Target, the 16S rRNA methyltransferase RsmD from Verrucomicrobiota: MRIISGTAGGLSLEVPKTVTRPTQDRVRQAVFSMLGELVPGTHVLDLFAGTGAFGLECLSRGAASAMMVDENKGACDVIRRNLAKTRLTGGIVRHSDVFRLLPLLHRDGKQFDIIFADPPYTHCDADTDFVAKLLTEEPLPALLHAESHLLVESHHFNRETKSWPGWEVLTDRNYGSTRIVWLRKLPHGIESS

Starting design, a 63-residue minibinder: MIELSEKTKKKLRKYFAKKYAGFDEEQAKRPDFMEFFELNLEDEVEDLYEEKKDDPELMKKLF

Folding the sequences together gives this model.
Amino acid sequence: MRIISGTAGGLSLEVPKTVTRPTQDRVRQAVFSMLGELVPGTHVLDLFAGTGAFGLECLSRGAASAMMVDENKGACDVIRRNLAKTRLTGGIVRHSDVFRLLPLLHRDGKQFDIIFADPPYTHCDADTDFVAKLLTEEPLPALLHAESHLLVESHHFNRETKSWPGWEVLTDRNYGSTRIVWLRKLPHGIESS
Amino acid sequence: MIELSEKTKKKLRKYFAKKYAGFDEEQAKRPDFMEFFELNLEDEVEDLYEEKKDDPELMKKLF
């Protein structure tokens, strides 16, 4: 697996032992083709980072920062090694449970231009609850501003959910067994006082 | 937040430079690595306490 483009383009990345199905280069290339010139200067959140490939690619393409979150310590150590070896700047690795971290980021007033999420339960019907939970039950909208982008990766074809309350679906495409949904929050108040 | 002395931060930077990149003391002074270290220090220290709590010689040497 390698960084596709940018300042670290062509460099090989170490893959964590716990990652059994890393996102294919083809899928990542399609995602970044869709993002285009949106990446430079952005603050990125890579939830369930795994290899960190999304966050690292963003940094290589000029993102100002990328926070890469994984609950697996070994995956975090691999991302840390990849950051040090690629000499990419602006990388932040958080060894944490995503659902415990999101409320803390909200409390701290953190906002991101691009959020990527690849929940670990992509193979069965119980795992669809994590995507819905992430989009409708967590403070995720508070971490985005009006022009922000959310991308959700899934590895299961037969997901019936095509829309989520509070979110506009910009694209919803399959790349083999991988589904990529691009979302933007709908323009209504997220704050409650 | 953990408040660490500059002496302790220097020891930790050398330790993490070797751990993550195989860097010697001069390579650990590279601006890109120093930024990485500063951005990730708190999370790294928390992980270090959990991993090495049963290695008191290492913990005493670093802290």

The site on the target comprised a helical stretch from Lys73 to Ala84, a loop bearing Arg87, Thr89 and Gly90, and a strand from Gly91 to His95. The binder met this largely basic surface mainly with its second helix, along with Tyr20 from its first. Structures and outcomes alike are computational, with a prediction rather than an assay deciding each verdict. Each trial mutated the working design, the best found up to that point.

Trial 1 changed binder leucine 39 to isoleucine and ranked far worse. Leu39, in the second helix, had rested against target Gly90 and Ile92, but the variant could not be placed on the target with confidence. Isoleucine is similarly hydrophobic but branches nearer the backbone, so shape probably mattered here.

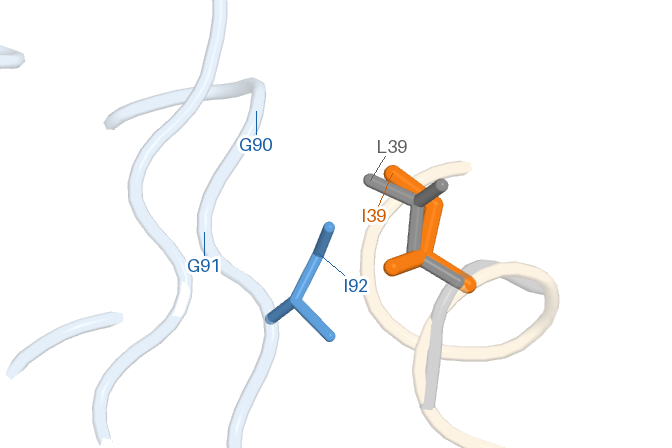
Leucine 39 to isoleucine near Gly90, Gly91 and Ile92, with the old side chain gray, the new one orange and target residues blue, as in all close-ups. Here and below, any dashes link polar atoms that lie close in one sampled model; some don't hold up in repeat predictions, and the text doesn't count them.

In trial 2, aspartate 47 to glutamate, farther along that helix, was computed to be unfavorable. Glu47 kept the salt bridge to target Arg80 and the hydrogen bond to His95, but no longer lay against Lys73. Meanwhile, binder Asp43 lost its own links to Arg80 and His95. The extra methylene seems to have disturbed a shared polar network despite preserving the charge.

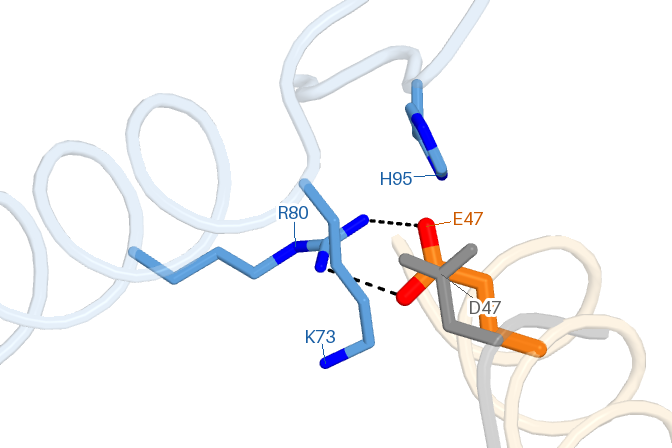
Aspartate 47 to glutamate, with target Lys73, Arg80 and His95.

Trial 3, phenylalanine 23 to tyrosine, ranked better and became the working design. This binder loop residue had only grazed target Ala84, and with the added hydroxyl it also brushed Arg87. Elsewhere, binder Arg30 stopped packing against Arg87, and Asp43 against His95. Easing two arginines apart may have helped, but the contacts offered no clear explanation.

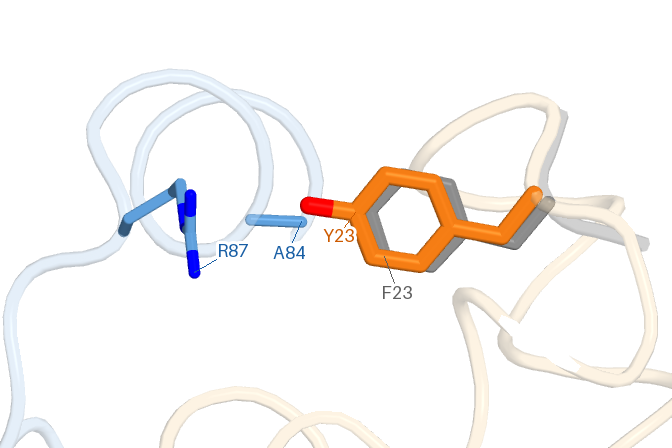
Phenylalanine 23 to tyrosine, with target Ala84 and Arg87.

Aspartate 32 to lysine, in trial 4, was computed to be strongly unfavorable. Asp32, in the second helix, had lain against target Arg87 and formed a salt bridge with it. The variant had no reliable pose, plausibly because it removed that pairing and put a positive charge in its place.

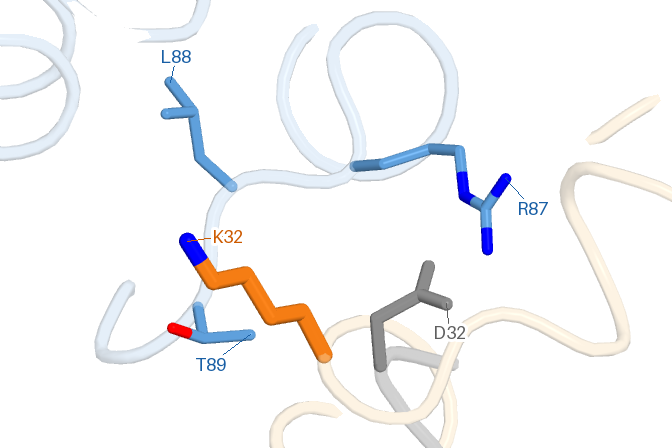
Aspartate 32 to lysine, laid onto the earlier design's pose, with target Arg87, Leu88 and Thr89.

Trial 5 combined aspartate 32 to asparagine with glutamate 51 to tryptophan and ranked far worse, leaving the binder's placement uncertain. Asparagine kept roughly the shape of Asp32 without its charge, while tryptophan removed the salt bridge from Glu51 to target Lys73. With a charge pair gone at each end of the interface, neither mutation could be singled out.

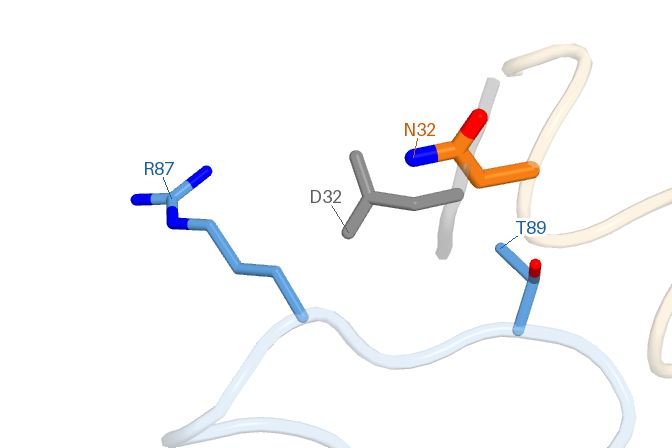
Aspartate 32 to asparagine, with target Arg87 and Thr89.

In trial 6, aspartate 32 to glutamine and aspartate 43 to glutamine together ranked much worse, with no dependable model of the complex. Asp43 had paired with target Arg80, packed against Arg94 and hydrogen-bonded to the His95 backbone. Neutral amides can form hydrogen bonds but not salt bridges, so lost attraction to Arg87, Arg80 or both was a likely cause.

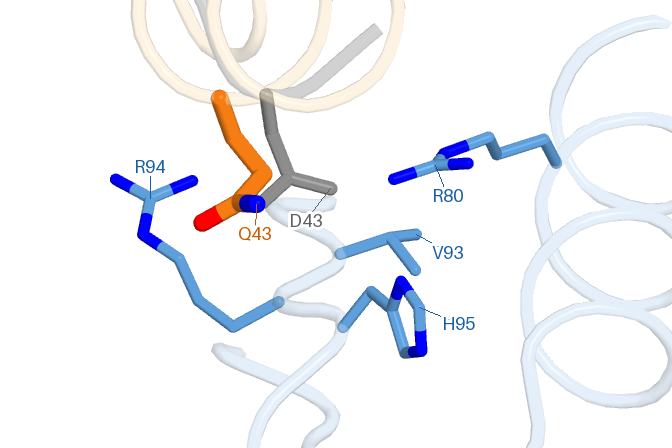
Aspartate 43 to glutamine, with target Arg80, Val93, Arg94 and His95.

Trial 7 introduced alanine 21 to leucine and glutamate 35 to leucine, a pair computed to be unfavorable. In the first helix, Ala21 had scarcely reached target Ala84, whereas Leu21 pressed against both Ala84 and Lys85. In the second, Leu35 kept the contact with Thr89 but lacked the glutamate's hydrogen bond to the Gly90 backbone. The trial could not separate these effects.

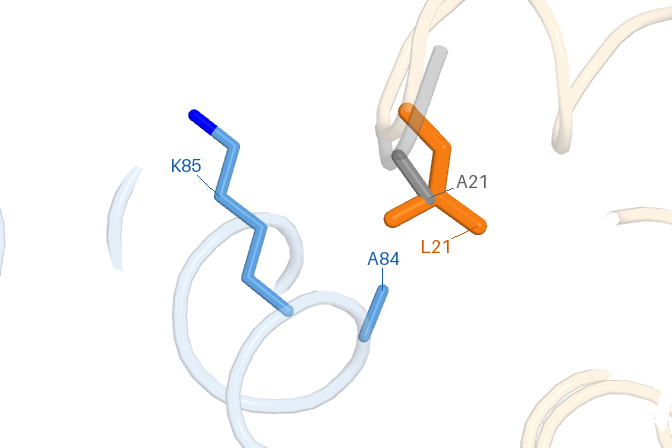
Alanine 21 to leucine, with target Ala84 and Lys85.

Glutamate 35 to lysine with leucine 39 to asparagine, in trial 8, ranked worse. Lys35 still met target Thr89 but lost the hydrogen bond to Gly90, and Asn39 only skimmed Gly90, Gly91 and Ile92. Binder Asp43 gained a salt bridge to Arg94. Looser packing at position 39, or added positive charge facing a basic site, may have outweighed that gain.

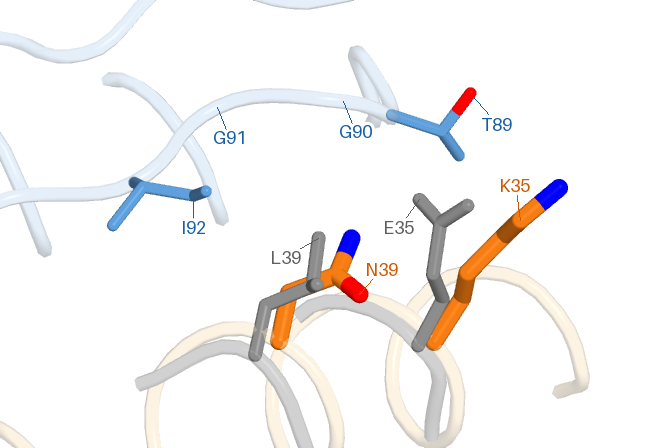
Leucine 39 to asparagine and glutamate 35 to lysine, with target Thr89, Gly90, Gly91 and Ile92.

Trial 9 made alanine 21 to leucine alone, and it ranked worse. As in trial 7, Leu21 packed against target Ala84 and Lys85, binder Lys19 gained a salt bridge to Asp77, and binder Arg30 hydrogen-bonded to the Ala84 backbone and returned to lie against Arg87. This mutation was therefore enough to lower the ranking, although the added contacts did not show why.

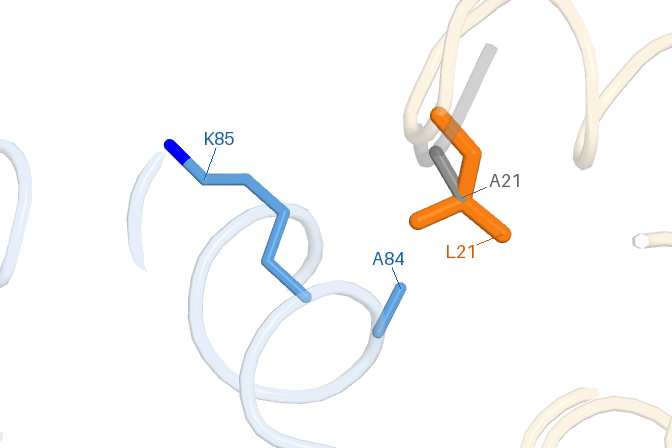
Alanine 21 to leucine, with target Ala84 and Lys85.

In trial 10, phenylalanine 36 to tryptophan plus aspartate 47 to tyrosine was computed to be highly unfavorable, and no convincing pose emerged. Phe36 had sat in the middle of the interface against target Arg80 and Leu83. The larger ring may not have fitted there, or tyrosine may have broken the polar network around Arg80 and His95.

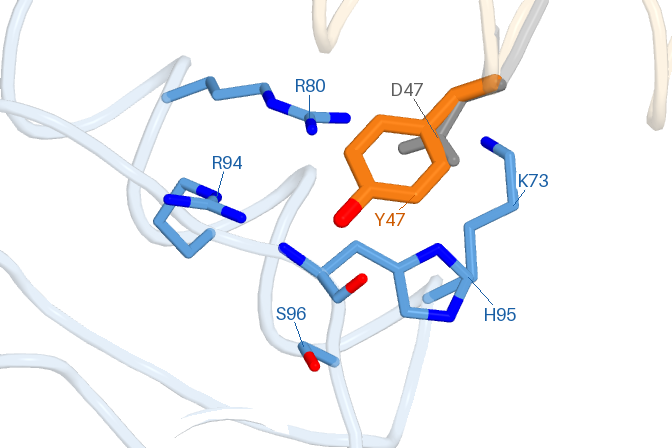
Aspartate 47 to tyrosine, laid onto the earlier design's pose, with target Lys73, Arg80, Arg94, His95 and Ser96.

Trial 11 changed glutamate 35 to valine and glutamate 44 to methionine, and ranked better. Val35 stayed against target Thr89 without the hydrogen bond to Gly90. Met44, also in the second helix, gave up a salt bridge to Arg80 but still packed against it. Binder Tyr20 gained a hydrogen bond to Arg80, and Asp43 a salt bridge to Arg94. Since Asp43 and Asp47 already paired with Arg80, another acid may have been redundant, though neither mutation was tested alone. Both joined Tyr23 in the working design.

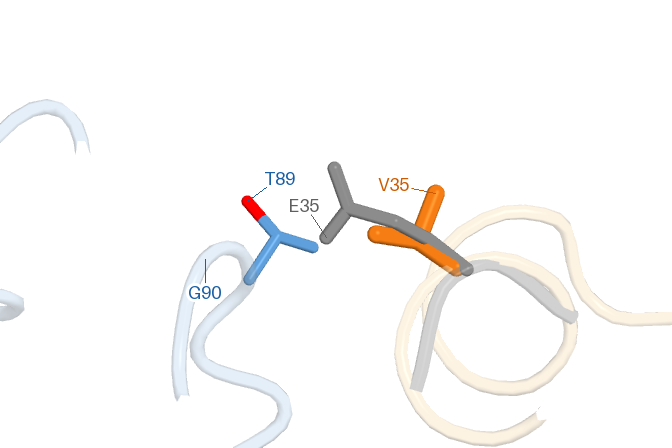
Glutamate 35 to valine, with target Thr89 and Gly90.

Aspartate 32 to tryptophan with aspartate 47 to lysine, in trial 12, ranked far worse and gave no trustworthy arrangement of the chains. The mutations removed acidic partners of target Arg87 and Arg80, substituting a bulky ring and a like charge. Either could have been responsible.

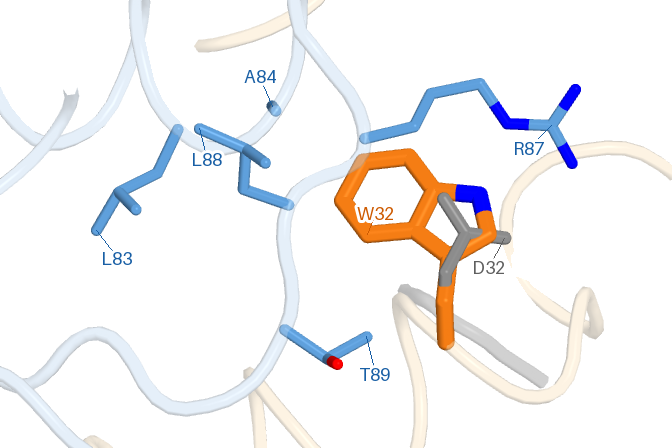
Aspartate 32 to tryptophan, laid onto the earlier design's pose, with target Leu83, Ala84, Arg87, Leu88 and Thr89.

Trial 13 applied alanine 21 to leucine to the updated working design, where it was computed to be strongly unfavorable. Leu21 again met target Ala84 and Lys85, this time without the gains at binder Lys19 and Arg30. The contacts did not account for so large a drop, though the extra bulk may have shifted the binder's seating.

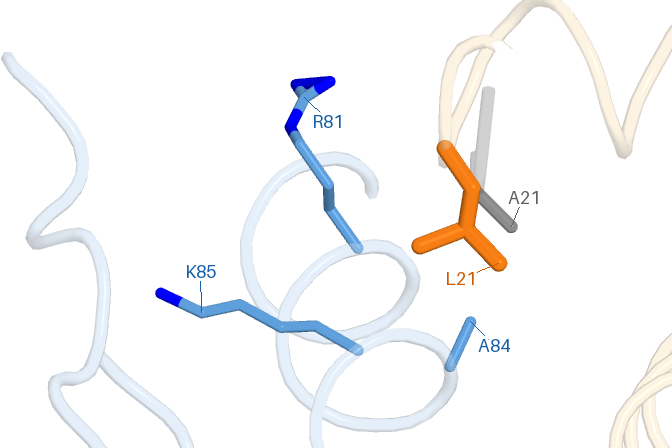
Alanine 21 to leucine, with target Arg81, Ala84 and Lys85.

In trial 14, aspartate 32 to glutamate and leucine 39 to aspartate ranked much worse, with the pose left in doubt. Glu32 kept the charge facing target Arg87 but lengthened its reach, while Asp39 put a charge where leucine had covered Gly90 and Ile92. Burying that charge could have been costly, so whether glutamate alone would serve at position 32 remained open.

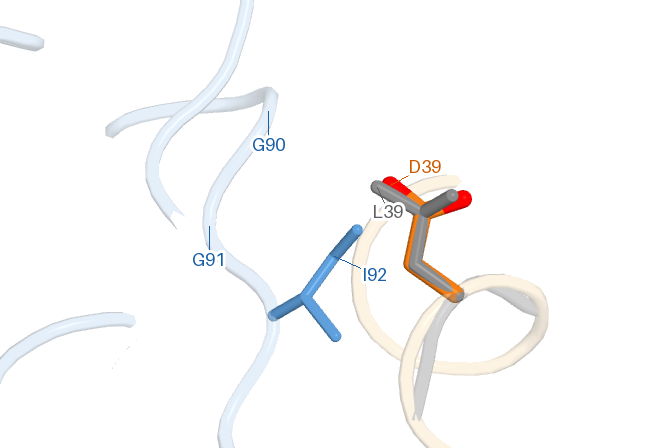
Leucine 39 to aspartate, laid onto the earlier design's pose, with target Gly90, Gly91 and Ile92.

Trial 15, aspartate 32 to isoleucine, was computed to be very unfavorable and yielded no reliable complex. Isoleucine could not form the salt bridge to target Arg87. Because it is uncharged, the result suggested that losing the aspartate was damaging even without the repulsion that lysine could bring.

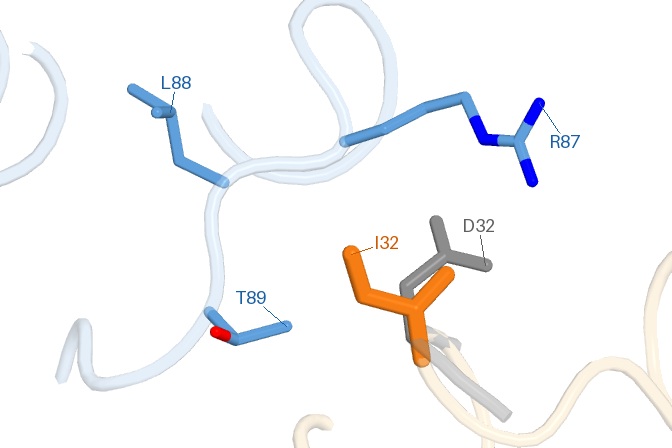
Aspartate 32 to isoleucine, laid onto the earlier design's pose, with target Arg87, Leu88 and Thr89.

Tyrosine 20 to glutamate, in trial 16, ranked far worse, and the binder could not be confidently positioned. Tyr20 had packed against target Asp77, Arg80 and Arg81 and hydrogen-bonded to the first two. Glutamate might seem suited to arginines, but it lacked the broad ring and would have brought a like charge toward Asp77.

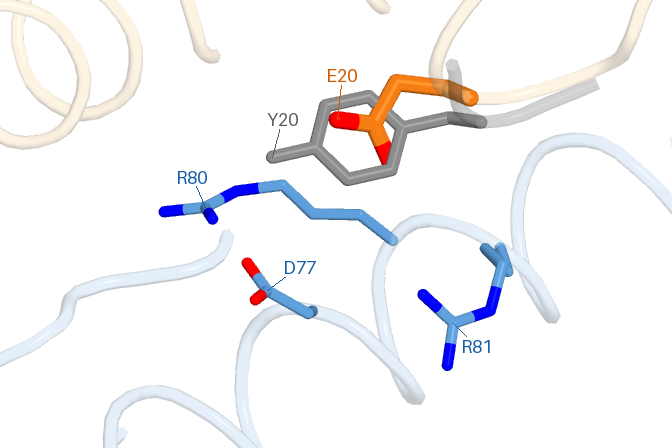
Tyrosine 20 to glutamate, with target Asp77, Arg80 and Arg81.

The best design overall came from trial 11 and carried Tyr23, Val35 and Met44. It ranked far better than the start, with a confidently predicted interface.

Final design: MIELSEKTKKKLRKYFAKKYAGYDEEQAKRPDFMVFFELNLEDMVEDLYEEKKDDPELMKKLF

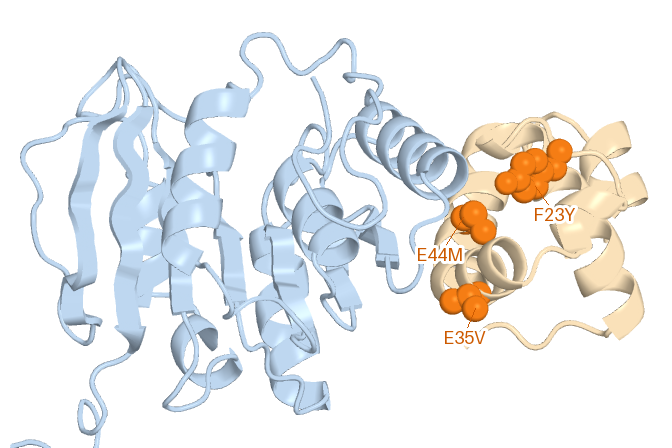
The final complex, with the target pale blue, the binder pale orange and side chains that differ from the start as orange spheres.

Against this target, the predictions favor precisely placed acids around an aromatic and hydrophobic center. The clearest preferences on the binder are Asp32 opposite target Arg87, Asp47 beside Arg80 and His95, Tyr20 across Asp77, Arg80 and Arg81, and Leu39 over Gly90 and Ile92. Phe36 against Arg80 and Leu83, Asp43 between Arg80 and Arg94, and Glu51 at Lys73 also appear worth keeping, although each was changed only alongside another residue. Asn40, which hydrogen-bonds to the target strand's backbone, went untested.

The predictions also favor tyrosine at binder position 23 and the nonpolar pair Val35 and Met44, so not every acid is needed at this basic site. They argue against removing the charge at 32, lengthening the aspartate at 47, trading the ring at 20 for an acid, placing a beta-branched or probably a polar residue at 39, and enlarging Ala21 to leucine, even though that adds contact.